Nanobody mutations against a Planctomycetales Hsp20 protein

The site on this target, an Hsp20/alpha crystallin family protein from a Planctomycetales bacterium, mixes two kinds of chemistry. Its strands carry nonpolar side chains interspersed with arginines and aspartates, so a binder has to cover greasy surface while accommodating charges of both signs. The binder here is a 125-residue nanobody.

Target sequence: MAERHSFFVPTRHPCAPDWQPPVDVYRCPRGWLVKVDLAGVRRDEIRVSCRQRQLVITGERRDCRVIDGQQAYSMEICYSQFERRIELPVEIEQLDIQVDYRDGMLLISLSQEGSS

Starting nanobody: QVQLVESGGGSVQAGGSLRLSCAASGSISGRLNVGWFRQAPGKEREGVAALLVEFRIEYYANSVKGRFTVSLDNAKNTVYLQMNSLKPEDTALYYCAAGDKHTLRLRRHKARDYWGQGTQVTVSA

In silico complex, binder last:
């Protein structure tokens, strides 16, 4: 029957991969900024692949179990493997890439030239 | 301070494969990027592939996409370049270089990057 806990329970999504992190893409004067919401993902669980015009962000968000015997009452957070594919209107392989991860947010800056 | 030593070069017929190695004498984990560059006679040095170690970001020149793969073995402190489906146009002196992790580049590295001495790859028709 219809789920009544949050209408956005991800375990009901049949699409591969298991879940897709939210993404913002900004056009900047000399390139692009891509922001990926990966709250709860460890830095060493994140992988980024850049080919042609695609960024592919993959990894795993591990479920934290606090108490033995806990039973689900209401669940909205997606865990396990994630994959997000982002296509830009330019060839990424010709851009300089800088990456930072802070506060659960992956920041990917793509610029057209290596300013010094 | 990091010292880099390339190996694995040689002669091969078109369509063949080679695997280049770049062994580092200092740690390359975490804060460095590592790139592969090549220079053919009479041409400028060009970037071929690069790896930002922290996030395992792989970056490839269009001329080698789908044929070359870069990878890291942390235990051996070594970066590899697997070169498949080699063409005579891939003939060059191949270098590895390590630089600042803040920017991953396939263009020429700045003078302050760490460079190996190079290993020759020759692909015959």
């Amino acid at each position: 029957m219809a789920e009544r806990h949050s209408f956005f329970v991800p375990t009901r999504h049949p699409c591969a991969p298991d879940w897709q992190p939210p993404v913002d893409v900004y056009r900047c004067p000399r390139g692009w900024l891509v922001k990926v919401d990966l709250a709860g993902v460890r830095r060493d669980e994140i992988r980024v692949s850049c080919r042609q015009r695609q960024l592919v962000i993959t990894g795993e968000r591990r479920d934290c179990r606090v108490i033995d015997g806990q039973q689900a009452y209401s669940m909205e957070i997606c865990y396990s493997q994630f994959e997000r594919r982002i296509e830009l209107p330019v060839e990424i392989e010709q851009l300089d890439i800088q990456v930072d991860y802070r506060d659960g947010m992956l920041l990917i800056s793509l610029s057209q030239e290596g300013s010094s | 301070q990091v010292q880099l030593v390339e190996s694995g070069g040689g002669s091969v017929q078109a369509g063949g494969s080679l695997r280049l190695s770049c062994a580092a004498s200092g740690s390359i984990s975490g804060r460095l990027n590592v790139g592969w560059f090549r220079q053919a006679p009479g041409k400028e040095r060009e970037g071929v592939a690069a790896l930002l170690v922290e996030f395992r970001i792989e970056y490839y020149a269009n001329s080698v996409k789908g044929r070359f793969t870069v990878s890291l073995d942390n235990a051996k402190n070594t970066v590899y370049l697997q070169m498949n489906s080699l063409k005579p146009e891939d003939t060059a002196l191949y270098y590895c270089a390590a630089g600042d992790k803040h920017t991953l580049r396939l263009r020429r590295h700045k003078a302050r990057d760490y460079w190996g001495q190079g290993t020759q790859v020759t692909v015959s028709a």

All structures are computed, and each effect comes from comparing predicted interfaces, with nothing measured. Numbering is sequential along each chain and follows no antibody scheme. Mutations are always in the binder, and each step is compared with the template, the best design up to that point.

Step 1. The mutations are E54->Y in CDR2 and H102->R in CDR3. E54 forms a salt bridge with target R43, while H102 only grazes target I97 and Q98. It would seem that the pair leaves predicted affinity lower. The variant has no reliable pose, so its contacts cannot be read. Losing the charge partner of target R43 may contribute, but the added arginine could also be responsible.

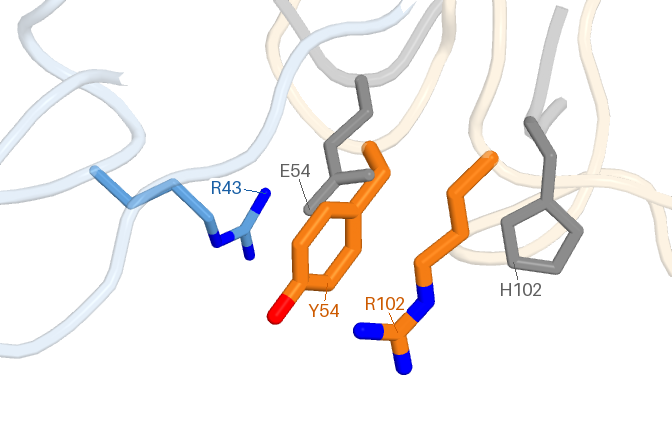
E54->Y and H102->R near target R43, with old side chains gray, new ones orange and target residues blue. The close-ups each come from a single predicted structure, whose polar contacts are dashed; a bond that most other predictions lack is treated as absent in the text.

Step 2. F55->D in CDR2 comes with R105->Y in CDR3. F55 rests against target R43, V99 and Y101, and R105 pairs with target D96. This variant is predicted to be less able to bind, and it settles into no dependable pose. A carboxylate is plausibly a poor cover for a partly nonpolar patch, and tyrosine cannot keep the salt bridge.

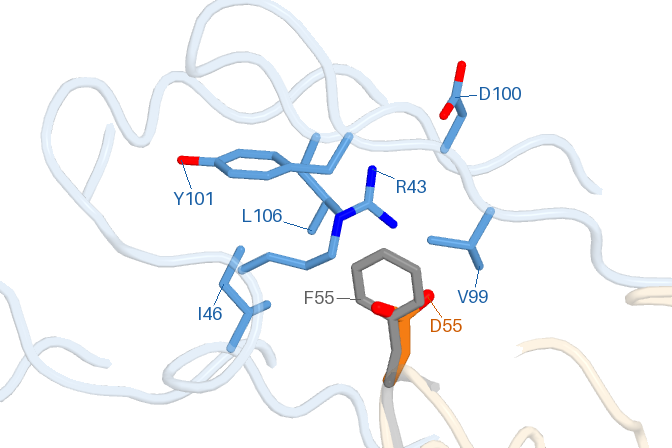
F55->D laid onto the earlier design's pose, with target R43, I46, V99, D100 and Y101.

Step 3. Both L52->R and R56->K fall in CDR2. L52 contacts target V99, and R56 lies against target R47 despite their like charges. Against the template, the result is predicted to be a poorer binder. Its placement is too uncertain to interpret, though the pair presumably brings a charge up to a valine while leaving the repulsion at position 56 unrelieved.

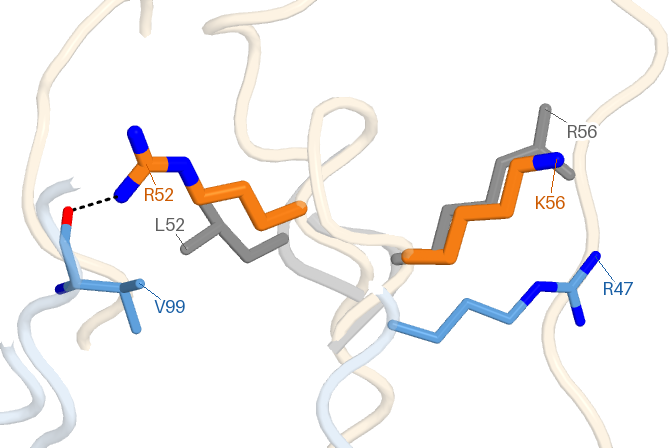
L52->R and R56->K with target R47 and V99.

Step 4. R56->E reverses the charge beside target R47, and L106->N replaces a CDR3 leucine that just brushes target E93. Computed affinity falls, and again no trustworthy pose emerges. Glutamate would seem a natural partner for the target's arginine, so simple charge matching does not explain the result, and the effect of losing the leucine cannot be separated out.

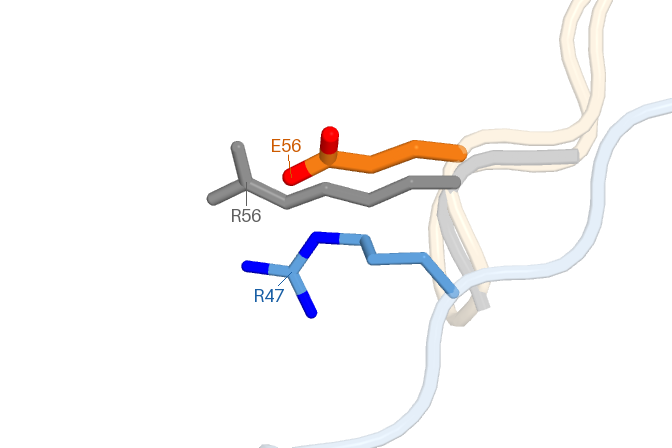
R56->E with target R47.

Step 5. Y59->F in CDR2 is paired with K110->L in CDR3. Y59 touches target I92, E93 and I97 and hydrogen bonds to the backbone of target I92, E93 and L95. K110 has no steady partner. The variant is expected to bind about as well as the template, which stays in place. The pose shifts, with F59 on target V48 and I97 and L110 on target S115. Binder E58 gains a salt bridge to target R47 as E54 loses its own to target R43, and binder N62 replaces Y60 against target R51. These gains and losses may roughly cancel.

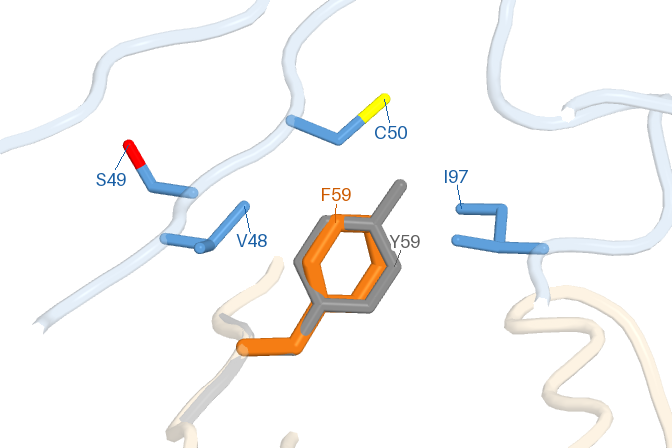
Y59->F with target V48, S49, C50 and I97, the old binder laid onto the new pose.

Step 6. I57->V shortens a CDR2 side chain lying on target V48 and V99, and R105->S removes the arginine paired with target D96. The design is predicted to be a far better binder and becomes the template. V57 keeps both nonpolar contacts, S105 hydrogen bonds to target D96, and binder K110 takes over the salt bridge. Binder R56 also gains a backbone-to-backbone hydrogen bond with target V48. Smaller side chains may let CDR2 seat against the target strand and make room for the lysine, but neither mutation can be credited alone.

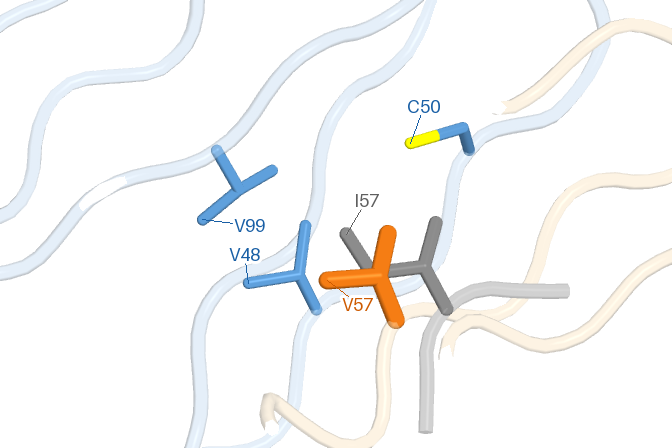
I57->V with target V48, C50 and V99.

Step 7. S105->Q and K110->Q change two residues that engage target D96, one by a hydrogen bond and the other by a salt bridge. It would seem that together they leave modelled affinity lower. Q105 touches the aspartate without hydrogen bonding, and Q110 has no lasting contact. The likely cost is the loss of both polar links to that carboxylate.

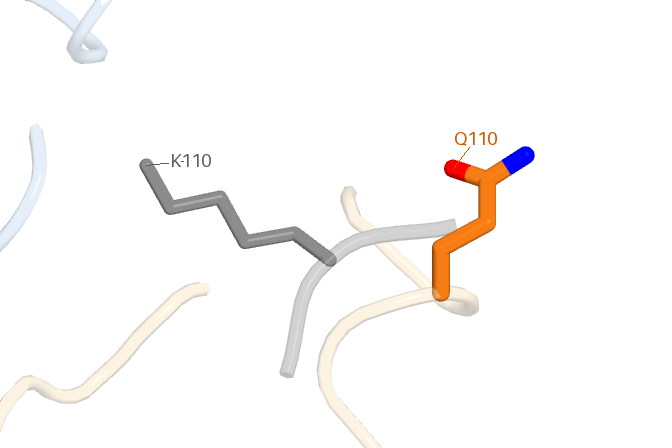
K110->Q, with the old binder laid onto the new pose and no target residue close enough to draw.

Step 8. The mutations are F55->L and R56->N. F55 covers target R43, V99, D100 and Y101, and R56 still sits beside the positive charge of target R47. This variant is predicted to be better able to bind, and both mutations are carried forward. L55 keeps its neighbors except target Y101. N56 retains the backbone bond to target V48 and adds a hydrogen bond to the backbone of target I46, while K110 rests less closely on target D96. A short, neutral amide may suit position 56 because it removes the repulsion and also reaches the backbone, although the leucine may share the credit.

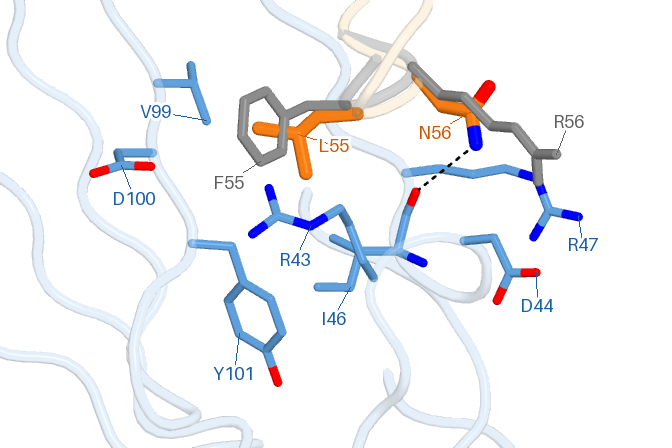
F55->L and R56->N with target R43, D44, I46, R47, V99, D100 and Y101.

Step 9. Y59->M is combined with H102->G. Y59 lies among target C50, I92, E93 and I97 with its backbone hydrogen bonds intact, and H102 skims target I97, Q98 and V99. Against the template, the pair is predicted to give a better binder, which becomes the new template. M59 keeps the same neighbors without the hydrogen bonds, G102 remains peripheral, and binder L106 now settles on target E93. Flexible methionine may fit this largely nonpolar pocket better than a rigid ring, and glycine may ease the shape of CDR3.

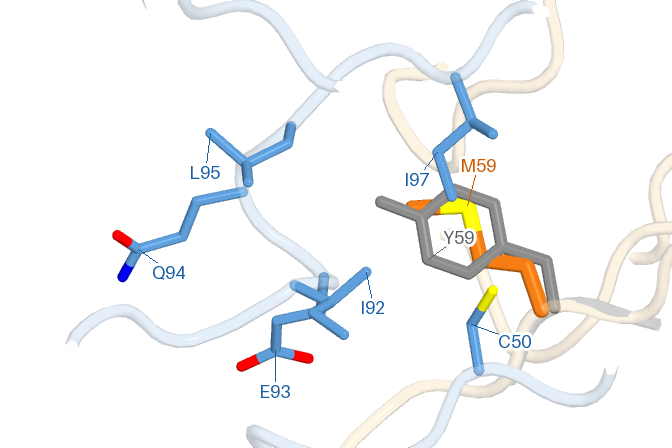
Y59->M with target C50, I92, E93, Q94, L95 and I97.

Step 10. M59->Y puts tyrosine back in that pocket, and R107->K alters a CDR3 arginine that touches target Q94 and hydrogen bonds to its backbone. Predicted affinity drops. Y59 recovers its backbone hydrogen bonds, but L106 leaves target E93, and K107 only grazes target E113. The regained bonds apparently do not make up for what is lost.

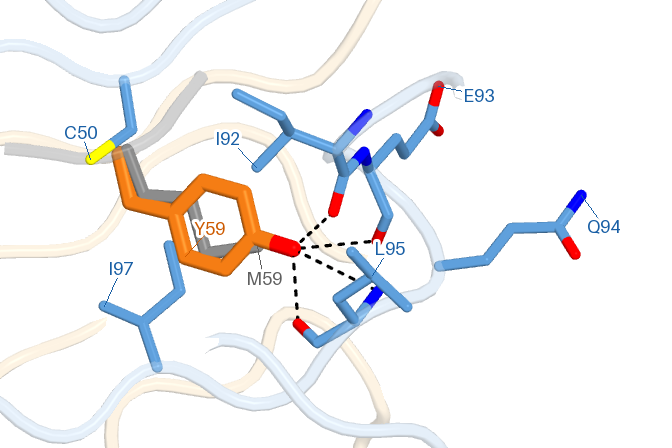
M59->Y with target C50, I92, E93, Q94, L95 and I97.

Step 11. E54->S removes the acid paired with target R43. T103->I replaces a CDR3 threonine that contacts target D96 and Q98 and hydrogen bonds to the latter. The variant is expected to be about as able to bind, and the template is kept. S54 hardly reaches target R43, I103 keeps both neighbors without the hydrogen bond, and binder L104 gains contact with target I97. Either the lost polar bonds are worth little or the added packing offsets them, so the salt bridge alone probably does not explain step 1.

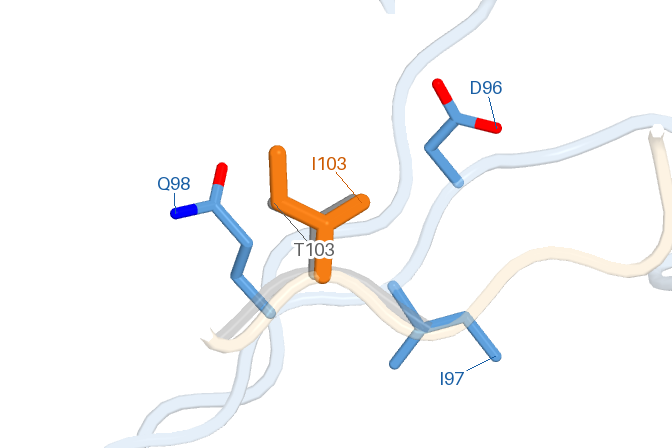
T103->I with target D96, I97 and Q98.

Step 12. M59->Y now comes with K110->E. M59 occupies the pocket by target I92 and I97, and K110 pairs with target D96. Against the template, this is predicted to be a poorer binder. Y59 again makes its hydrogen bonds, and L106 again loses target E93, suggesting that the ring disturbs the neighboring CDR3 contact. E110 finds no stable partner, as expected for an acid replacing the partner of an aspartate.

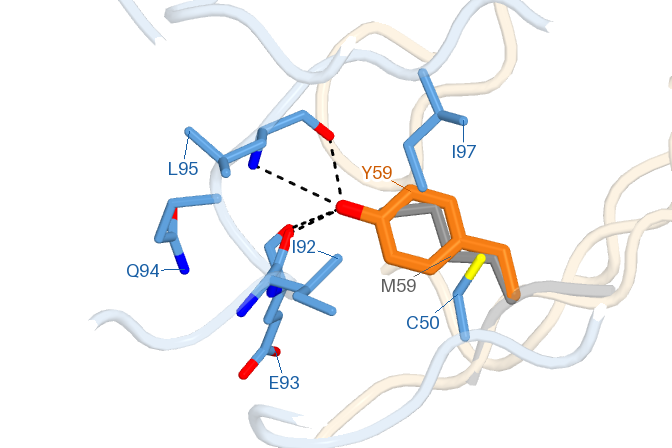
M59->Y among target C50, I92, E93, Q94, L95 and I97.

Step 13. T103->S and S105->H change the CDR3 residues that hydrogen bond to target Q98 and D96, respectively. It would seem that the pair leaves computed affinity lower. S103 still touches target Q98 but loses the hydrogen bond and its contact with target D96. H105 only brushes target L95 and D96. Position 103 may need its branched bulk, and histidine may be too large to bond as serine does.

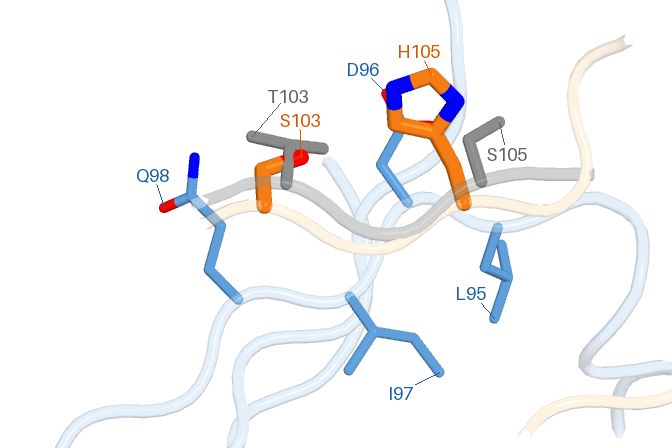
T103->S and S105->H with target L95, D96, I97 and Q98.

Step 14. The mutations are L106->V and R107->F. L106 rests on target E93, and R107 bonds to the backbone of target Q94. The variant is predicted to be less able to bind. V106 makes no consistent contact, F107 lies on target E93, and across the interface N56 loses its bond to target I46. Valine is probably too short to reach, and phenylalanine has no side-chain donor to replace the arginine's.

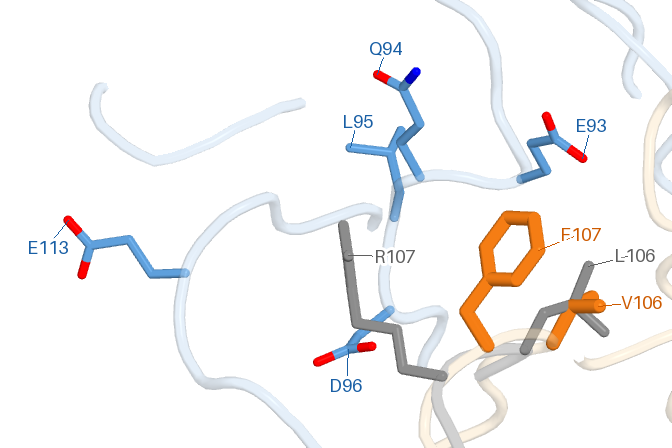
L106->V and R107->F with target E93, Q94, L95, D96 and E113.

Step 15. D100->S changes a binder CDR3 residue with no steady target contact, and R107->K again replaces the arginine at target Q94. Against the template, predicted binding is essentially unchanged, and neither mutation is kept. S100 also lacks a partner, and K107 lightly touches target Q94 and E113. The arginine's hydrogen bond thus appears dispensable, which points to M59->Y as the likelier cause of the drop in step 10.

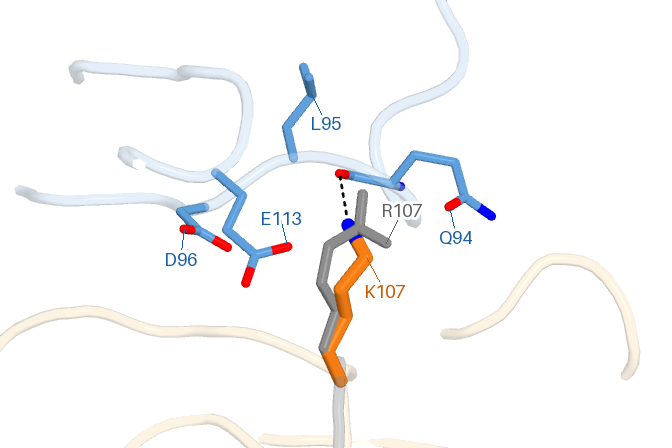
R107->K with target Q94, L95, D96 and E113.

The best design is the template from step 9, carrying F55->L, R56->N, I57->V, Y59->M, H102->G and R105->S. It is predicted to bind far better than the starting nanobody, and its modelled interface is a confident one.

Final nanobody: QVQLVESGGGSVQAGGSLRLSCAASGSISGRLNVGWFRQAPGKEREGVAALLVELNVEMYANSVKGRFTVSLDNAKNTVYLQMNSLKPEDTALYYCAAGDKGTLSLRRHKARDYWGQGTQVTVSA

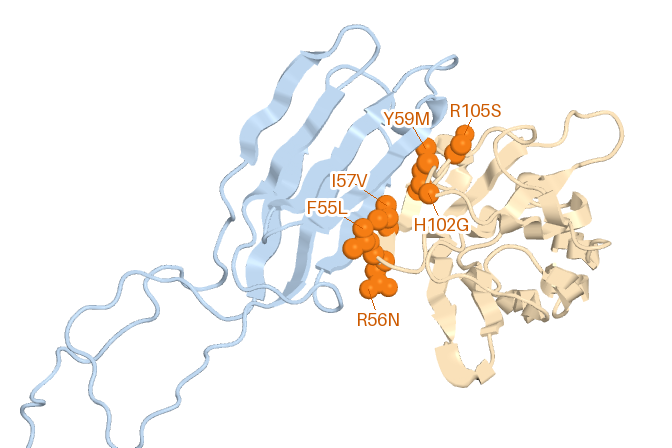
The whole final complex, with the target pale blue, the binder pale orange and side chains that differ from the start as orange spheres.

The predictions favor a binder that pairs its backbone with two target strands. Binder N56, E58 and Y60 bond to the main chain of target V48 and C50, and binder L104 to that of target I97. Alongside, framework N62 hydrogen bonds to target E91 and E93.

Because mutations came in pairs, individual side-chain preferences remain inferences. In CDR2 the predictions favor moderately sized nonpolar residues: leucine at 55 over target V99, valine at 57 against target V48 and V99, and methionine at 59 among target C50, I92 and I97. Position 56 seems best served by a neutral amide. In CDR3 they favor serine at 105 and lysine at 110 for target D96, a branched residue at 103, and leucine at 106 to reach target E93. The salt bridge from binder E54 and the hydrogen bond from binder R107 look more negotiable.

The predictions argue against charged residues at binder positions 52, 55 and 56, bulky ones at 105, a return to tyrosine at 59, and removing the positive charge at 110 once it pairs with target D96.